# Interface swaps in a minibinder against a Variovorax META domain-containing protein

The target was a META domain-containing protein from Variovorax.

Target sequence: MRTLQHIRRCAFAAAALGIALPAALAQSAAPEFPAEAVALTPETLKGLNGKKFVGTRMDGTGWTMDFGPDDYFRLAYRRGGTGAGPGGGIFDGTVRLDGTKLCQDMRKALESRCNEVRLKGNELFYQRGSNGEIVVLTAQ

Starting binder sequence: MKVEEISKERLEWQKTFGEPLYEDAEVEAENKKYRIVFAYKFDEEGEILYLVEDDGRYYVVTP

Predicted starting complex, target first:
């Protein structure tokens, strides 16, 4: 039960607003996935075929994830950019599921990784293994 | 060089990620020559991926 009380010891119920409140619409890269975001299944992973998702890490690095036929996957990143466009570097390989994680078997094996991912409508929530940040990417 | 058979759909999708380089050449991999359909510079390190065809089948050839 890590949540709610971390700072609200008798606080107010009202906080806050900008803080702590149920303005769920204002949620950003929190360490938890939204309750409505669900783990991928083989069917929903296959349904990503042909789609491009764009997002930005908290440090400003833009990500573009392209899902293609035959479970092929491409991530392009660009420092200091938006979430769209080439630049910086590219990782590619195939994807598969391992429980709730999306495993990326990259052509350059040292870049292979398995990370928690959730899907909610046109938003993909990707948790970075290195620091736990959840990057939100939006289908284009 | 490594050779992986791919679907035509994957080949057409991968073509969208680069500018063509070697459209009328062949590449040799695993003791076989493949006709290059589309080759492109994949990343800043200068790696080139070859999307190729042989006898109605499609492949990607990577360094």
């Amino acid at each position: 039960m890590r949540t709610l009380q971390h700072i609200r010891r008798c606080a107010f119920a009202a906080a806050a607003l900008g803080i702590a409140l149920p303005a769920a619409l204002a949620q950003s890269a929190a360490p938890e996935f939204p309750a409505e975001a669900v783990a991928l299944t083989p069917e929903t992973l296959k349904g990503l075929n042909g789609k491009k998702f764009v997002g930005t890490r908290m440090d400003g690095t833009g990500w573009t994830m392209d899902f293609g036929p035959d479970d092929y996957f491409r991530l392009a990143y660009r420092r200091g950019g938006t979430g769209a466009g080439p630049g910086g570097g590219i990782f590619d390989g195939t994807v598969r599921l391992d429980g709730t994680k999306l495993c990326q078997d990259m052509r350059k094996a040292l870049e292979s990784r398995c990370n928690e991912v959730r899907l909610k409508g046109n938003e993909l929530f990707y948790q970075r293994g290195s620091n736990g940040e959840i990057v939100v990417l939006t289908a284009q | 060089m490594k050779v992986e058979e791919i679907s035509k759909e994957r080949l057409e999708w991968q073509k969208t990620f680069g500018e063509p380089l070697y459209e009328d050449a062949e590449v040799e991999a695993e003791n076989k020559k493949y006709r290059i359909v589309f080759a492109y510079k994949f990343d800043e390190e200068g790696e080139i991926l070859y999307l190729v065809e042989d006898d109605g089948r499609y492949y990607v050839v990577t360094p």

Nothing was measured in the laboratory; all structures and effects on binding were computed predictions.

## Helix 1 and the loop at binder position 47

Step 1 made the swap W13Y in helix 1. The starting design could not be placed reliably on the target, so the contacts of W13 were unknown. The predicted verdict was strongly stabilizing for binding, and the variant became the running best. Y13 hydrogen-bonded to the backbone of target F67 and rested against G68, P69 and Y72. Its ring and hydroxyl probably anchored the helix together.

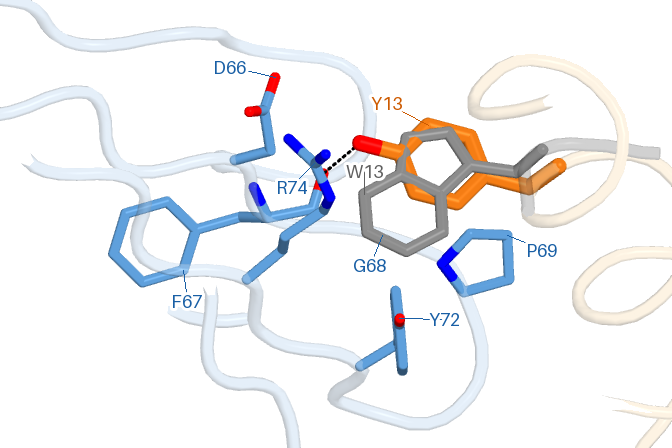
W13Y beside target D66, F67, G68, P69, Y72 and R74, with the old side chain gray, the new one orange and target residues blue. Dashes in these pictures mark polar contacts in a single prediction; the text counts only contacts that most of the models share.

Step 2 paired E9D with E47A. Binder E9 had touched target P69, and E47 had formed a salt bridge with target R107. The model said the pair greatly weakened the interface. D9 still met P69, but A47 had no lasting partner. Losing the bridge was a plausible cause, despite a new one from binder D43 to target K108, although neither swap was tested alone.

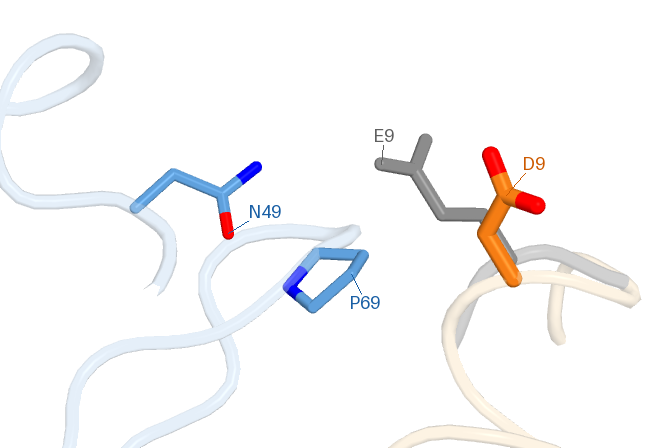
E9D with target N49 and P69.

Step 3 introduced Q14M, where the glutamine had lain against target Y72. In the prediction, this seemed to hurt binding badly. M14 still touched Y72, while binder F42 lost contact with target F91. The site may have needed a polar amide, which methionine lacks.

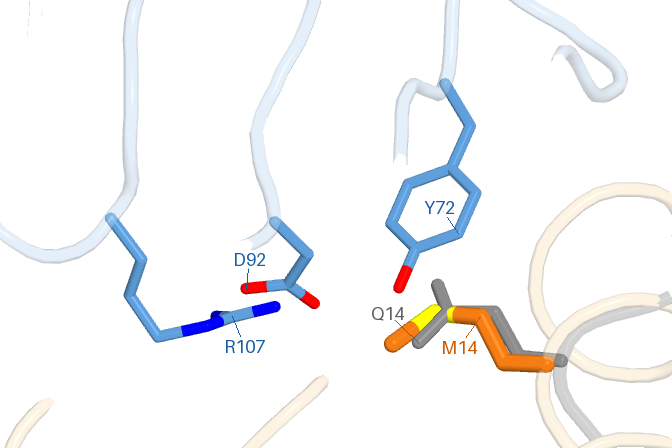
Q14M with target Y72, D92 and R107.

Step 4 tried Q14L at the same contact with target Y72. Computed binding was far down against the running best. L14 kept the contact, binder R10 gained a hydrogen bond to the backbone of target D70, and binder E47 bridged to target K108. Those gains did not explain the result, but the cost of both hydrophobic replacements suggested that glutamine's polarity mattered.

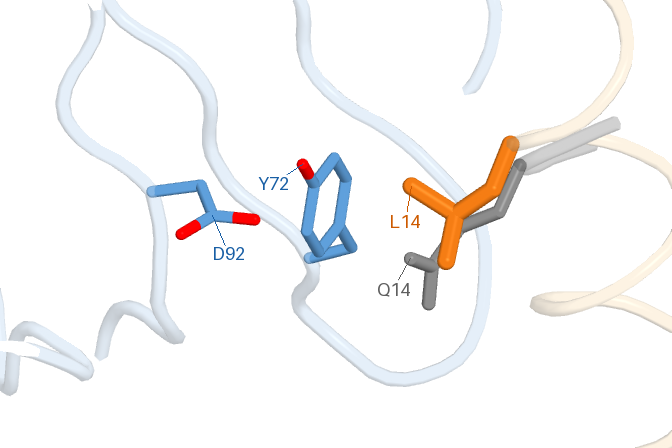
Q14L with target Y72 and D92.

Step 5, R10N, shortened a side chain that had leaned on target Y72. With it introduced, predicted affinity fell sharply. N10 instead touched target P69 and D70, hydrogen-bonding to the latter. That bond apparently could not replace arginine's reach to Y72 or its positive charge near an acidic residue.

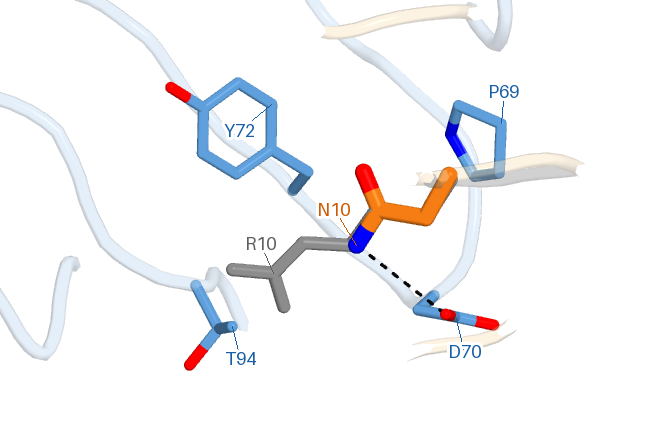
R10N with target P69, D70, Y72 and T94.

## The strands facing target R107

Step 6 made T62S in strand 5, where threonine had contacted target R107. In the modelled complex, the variant bound more favorably than the running best, and the swap was carried forward with W13Y. S62 kept the contact, binder K2 gained a hydrogen bond to the R107 backbone, and binder E47 added a salt bridge with target K108. Removing a methyl group may have let this target loop settle closer.

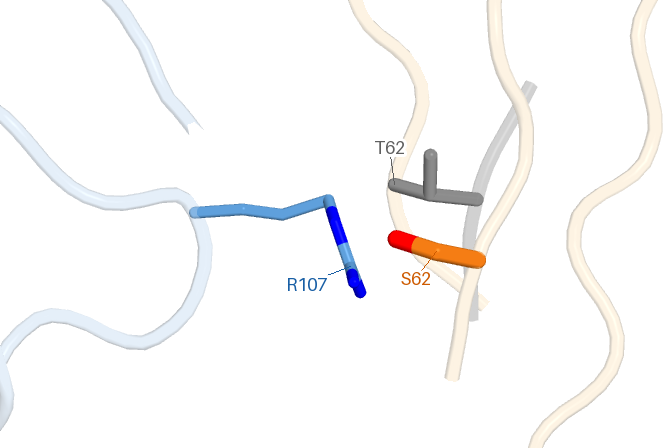
T62S with target R107.

Step 7 placed L49N in strand 4, where leucine had also packed against target R107. The computed verdict was strongly destabilizing for binding. N49 only grazed R107, which lost both its hydrogen bond from binder K2 and its bridge to binder E47. Leucine's nonpolar bulk probably held the arginine in position for those partners.

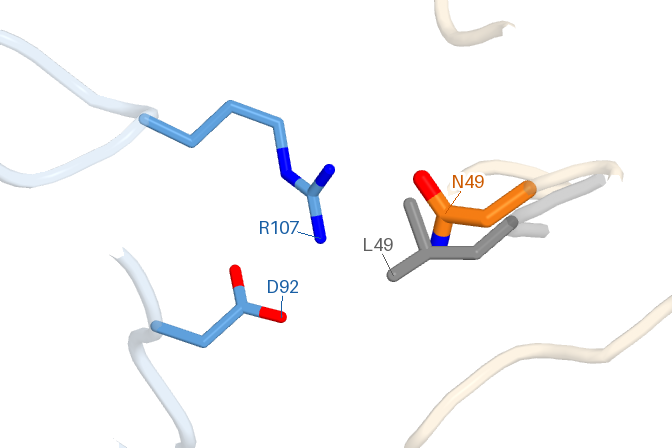
L49N with target D92 and R107.

## The helix face and strands 1 and 4

Step 8 combined K2H and R10E. Binder K2 had bonded to the backbone of target R107, and R10 had touched target Y72. According to the model, the interface was much weaker, and no reliable placement emerged. Reversing a charge near target D70 could have been repulsive, but K2H might equally have contributed.

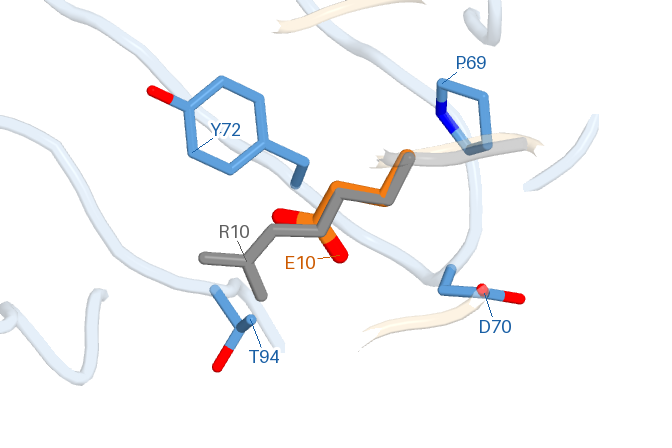
R10E, with the variant laid onto the earlier design's pose, beside target P69, D70, Y72 and T94.

Step 9 joined R10G to F17H, replacing the arginine on target Y72 and a phenylalanine that had covered target D66 and R74. The pair seemed to hurt predicted binding severely. The binder's position was too uncertain to assign contacts. Glycine may have loosened the helix and histidine offered less nonpolar surface, though their effects could not be separated.

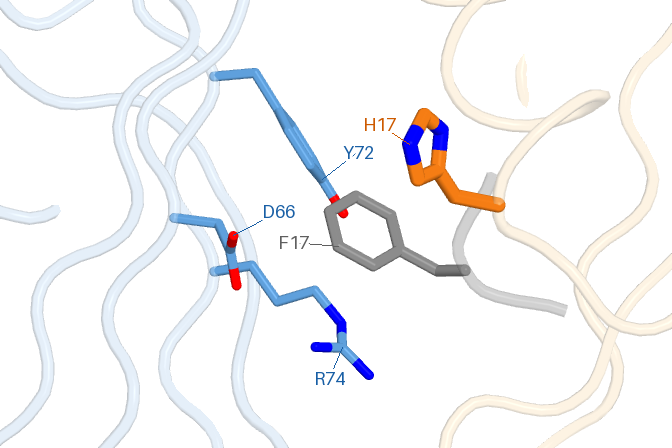
F17H, with the variant overlaid on the earlier design's pose, beside target D66, Y72 and R74.

Step 10 made F17S and L49F, at the contacts with target D66 and R74 and with target R107, respectively. Modelled binding was well down on the running best. S17 hydrogen-bonded to R74, and F49 still met R107. Binder Y13 traded its bond to the target F67 backbone for one to R74, binder Q14 gained a bond to target Y72, and binder K2 lost its backbone bond. Disturbing the Y13 anchor was a possible cause, attributable to neither swap alone.

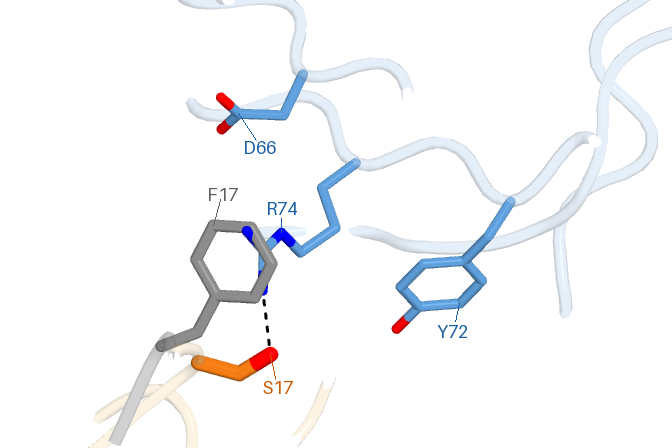
F17S with target D66, Y72 and R74.

Step 11 was the reversion Y13W. The tyrosine had bonded to the target F67 backbone and packed along F67, G68, P69 and Y72. With tryptophan restored, expected affinity fell steeply. W13 touched all of these plus target D66 but made no such bond, and binder K2, F42 and S62 lost contacts. The hydroxyl's hydrogen bond appeared to be worth more than a larger ring.

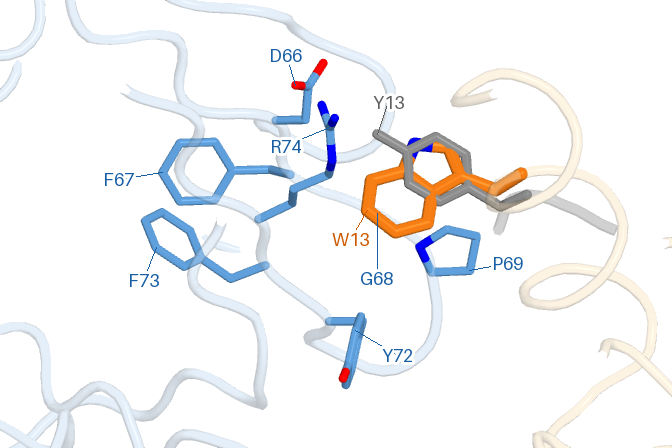
Y13W with target D66, F67, G68, P69, Y72, F73 and R74.

## The binder's loops and strands 4 and 5

Step 12 combined E47K and S62V. Binder E47 had bridged target R107 and K108, and S62 had touched R107. In the computed complex, the variant bound far less favorably than the running best. K47 sat near the like charge of K108. V62 still met R107, but binder K2 and L49 lost hold of it, and binder R10 came close to it. Charge repulsion was a likely contributor, perhaps compounded by valine's branching.

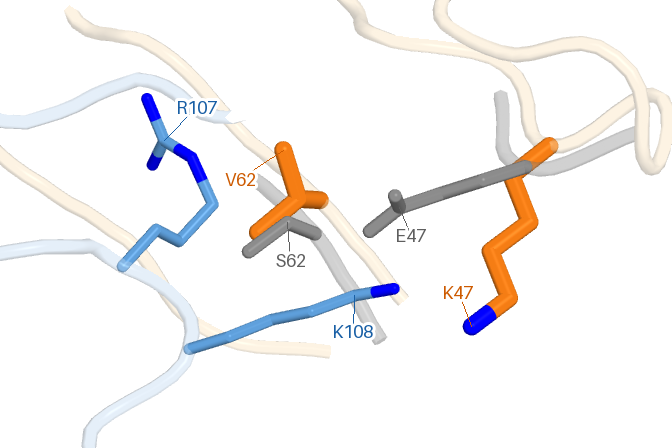
E47K and S62V with target R107 and K108.

Step 13, S7P, replaced a loop serine that had hydrogen-bonded to target D70. The predicted verdict was destabilizing for binding. P7 merely rested against D70, and binder K2 lost its bond to target R107. Proline cannot donate a hydrogen bond and restricts the backbone, costs that presumably outweighed a new salt bridge from binder R10 to D70.

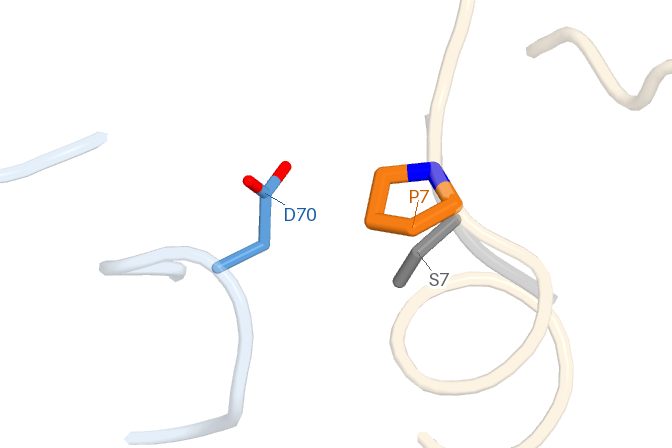
S7P with target D70.

Step 14 made P20N and E23Q, at loop positions with no persistent target contact. The model said the pair strengthened the interface, and both swaps joined the running best. Neither new residue engaged the target. Binder Q14 gained a hydrogen bond to target Y72, while binder Y13 stopped packing against target F67 but kept its backbone bond. The benefit was probably indirect, and neither swap could be credited alone.

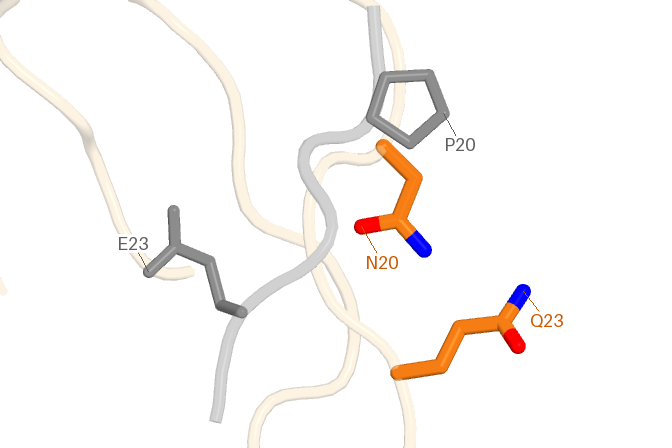
P20N and E23Q, with no target residue near enough to be drawn.

Step 15 tried S62E, where serine had lain against target R107. In the prediction, it seemed to hurt binding. E62 kept that contact and added a salt bridge to R107; binder Y13 regained its packing with target F67, but binder Q14 lost its bond to target Y72. As with threonine versus serine, small size appeared to suit this site, even over a complementary charge.

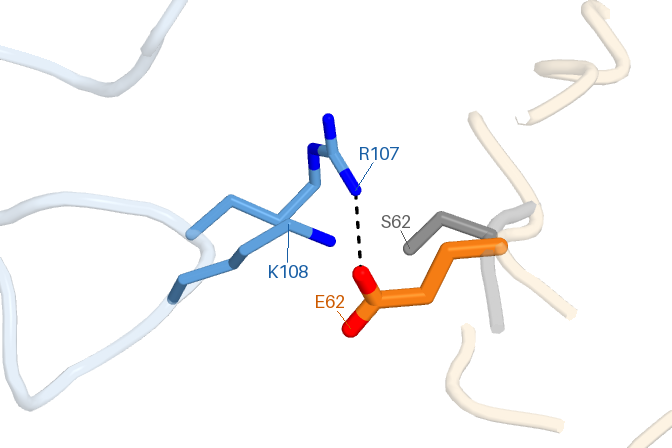
S62E with target R107 and K108.

Step 16 paired D43I and L49V, whose original residues had touched target I90 and R107, respectively. Predicted binding was far down against the running best. I43 still met I90, but V49 made no stable contact, and binder Q14 lost its bond to target Y72. Valine was probably too short to support R107, echoing L49N, although D43I may have shared the blame.

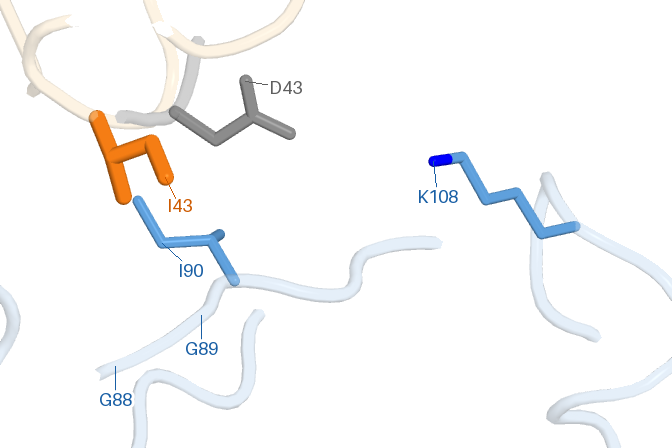
D43I with target G88, G89, I90 and K108.

## The contact with the target F67 backbone

Step 17 introduced Y13L, where tyrosine had bonded to the target F67 backbone and lain across G68, P69 and Y72. With leucine in place, computed affinity fell sharply. L13 reached only Y72. Binder S7, R10 and F17 gained contacts, while Q14, D43 and E47 each lost one. Lacking both ring and hydroxyl, leucine probably let the helix shift.

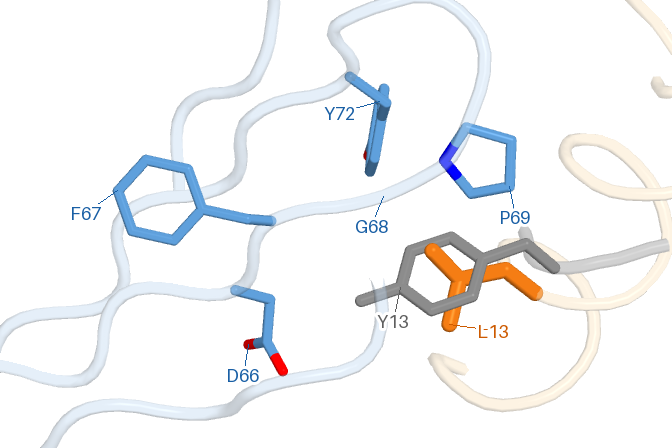
Y13L with target D66, F67, G68, P69 and Y72.

## What the target wants from a binder

The overall best design came from step 14 and carried W13Y, P20N, E23Q and T62S. It was predicted to bind far better than the start, with a confidently modelled interface.

Final binder sequence: MKVEEISKERLEYQKTFGENLYQDAEVEAENKKYRIVFAYKFDEEGEILYLVEDDGRYYVVSP

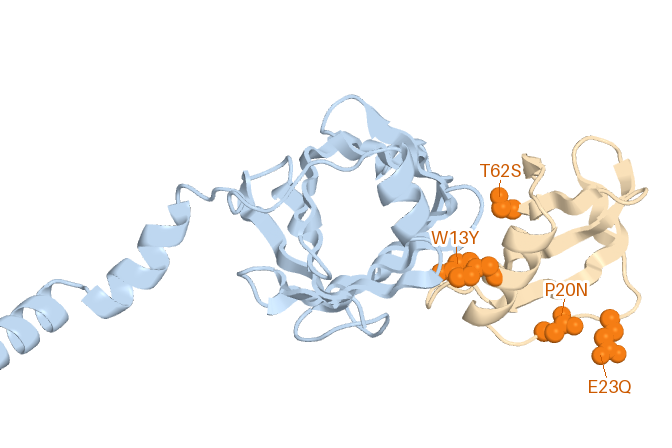
The whole final complex, with the target pale blue, the binder pale orange and side chains that differ from the start as orange spheres.

Along helix 1, the predictions favored tyrosine at binder position 13, with its ring on target G68, P69 and Y72 and a hydrogen bond to the F67 backbone. Around it they favored a long, basic R10 and a polar Q14 against target Y72, and a hydrogen-bonding S7 beside target D70. Binder F17 covered target D66 and R74, though it was only changed in paired swaps.

At target R107 and K108, the predictions favored leucine at binder position 49, a small serine at 62 and, on evidence from paired swaps, an acidic residue at 47. Binder K2 bonded to the R107 backbone. The binder loop of F42, D43 and E44 met target G85 and I90 to D92, but its preferences were largely untested.

The predictions disfavored tryptophan or leucine at 13, hydrophobic replacements at 14, shorter side chains at 10 or 49, proline at 7, larger residues at 62 and, probably, positive charge at 47. An added hydrogen bond or salt bridge did not by itself improve predicted binding, and several variants that gained one fared worse.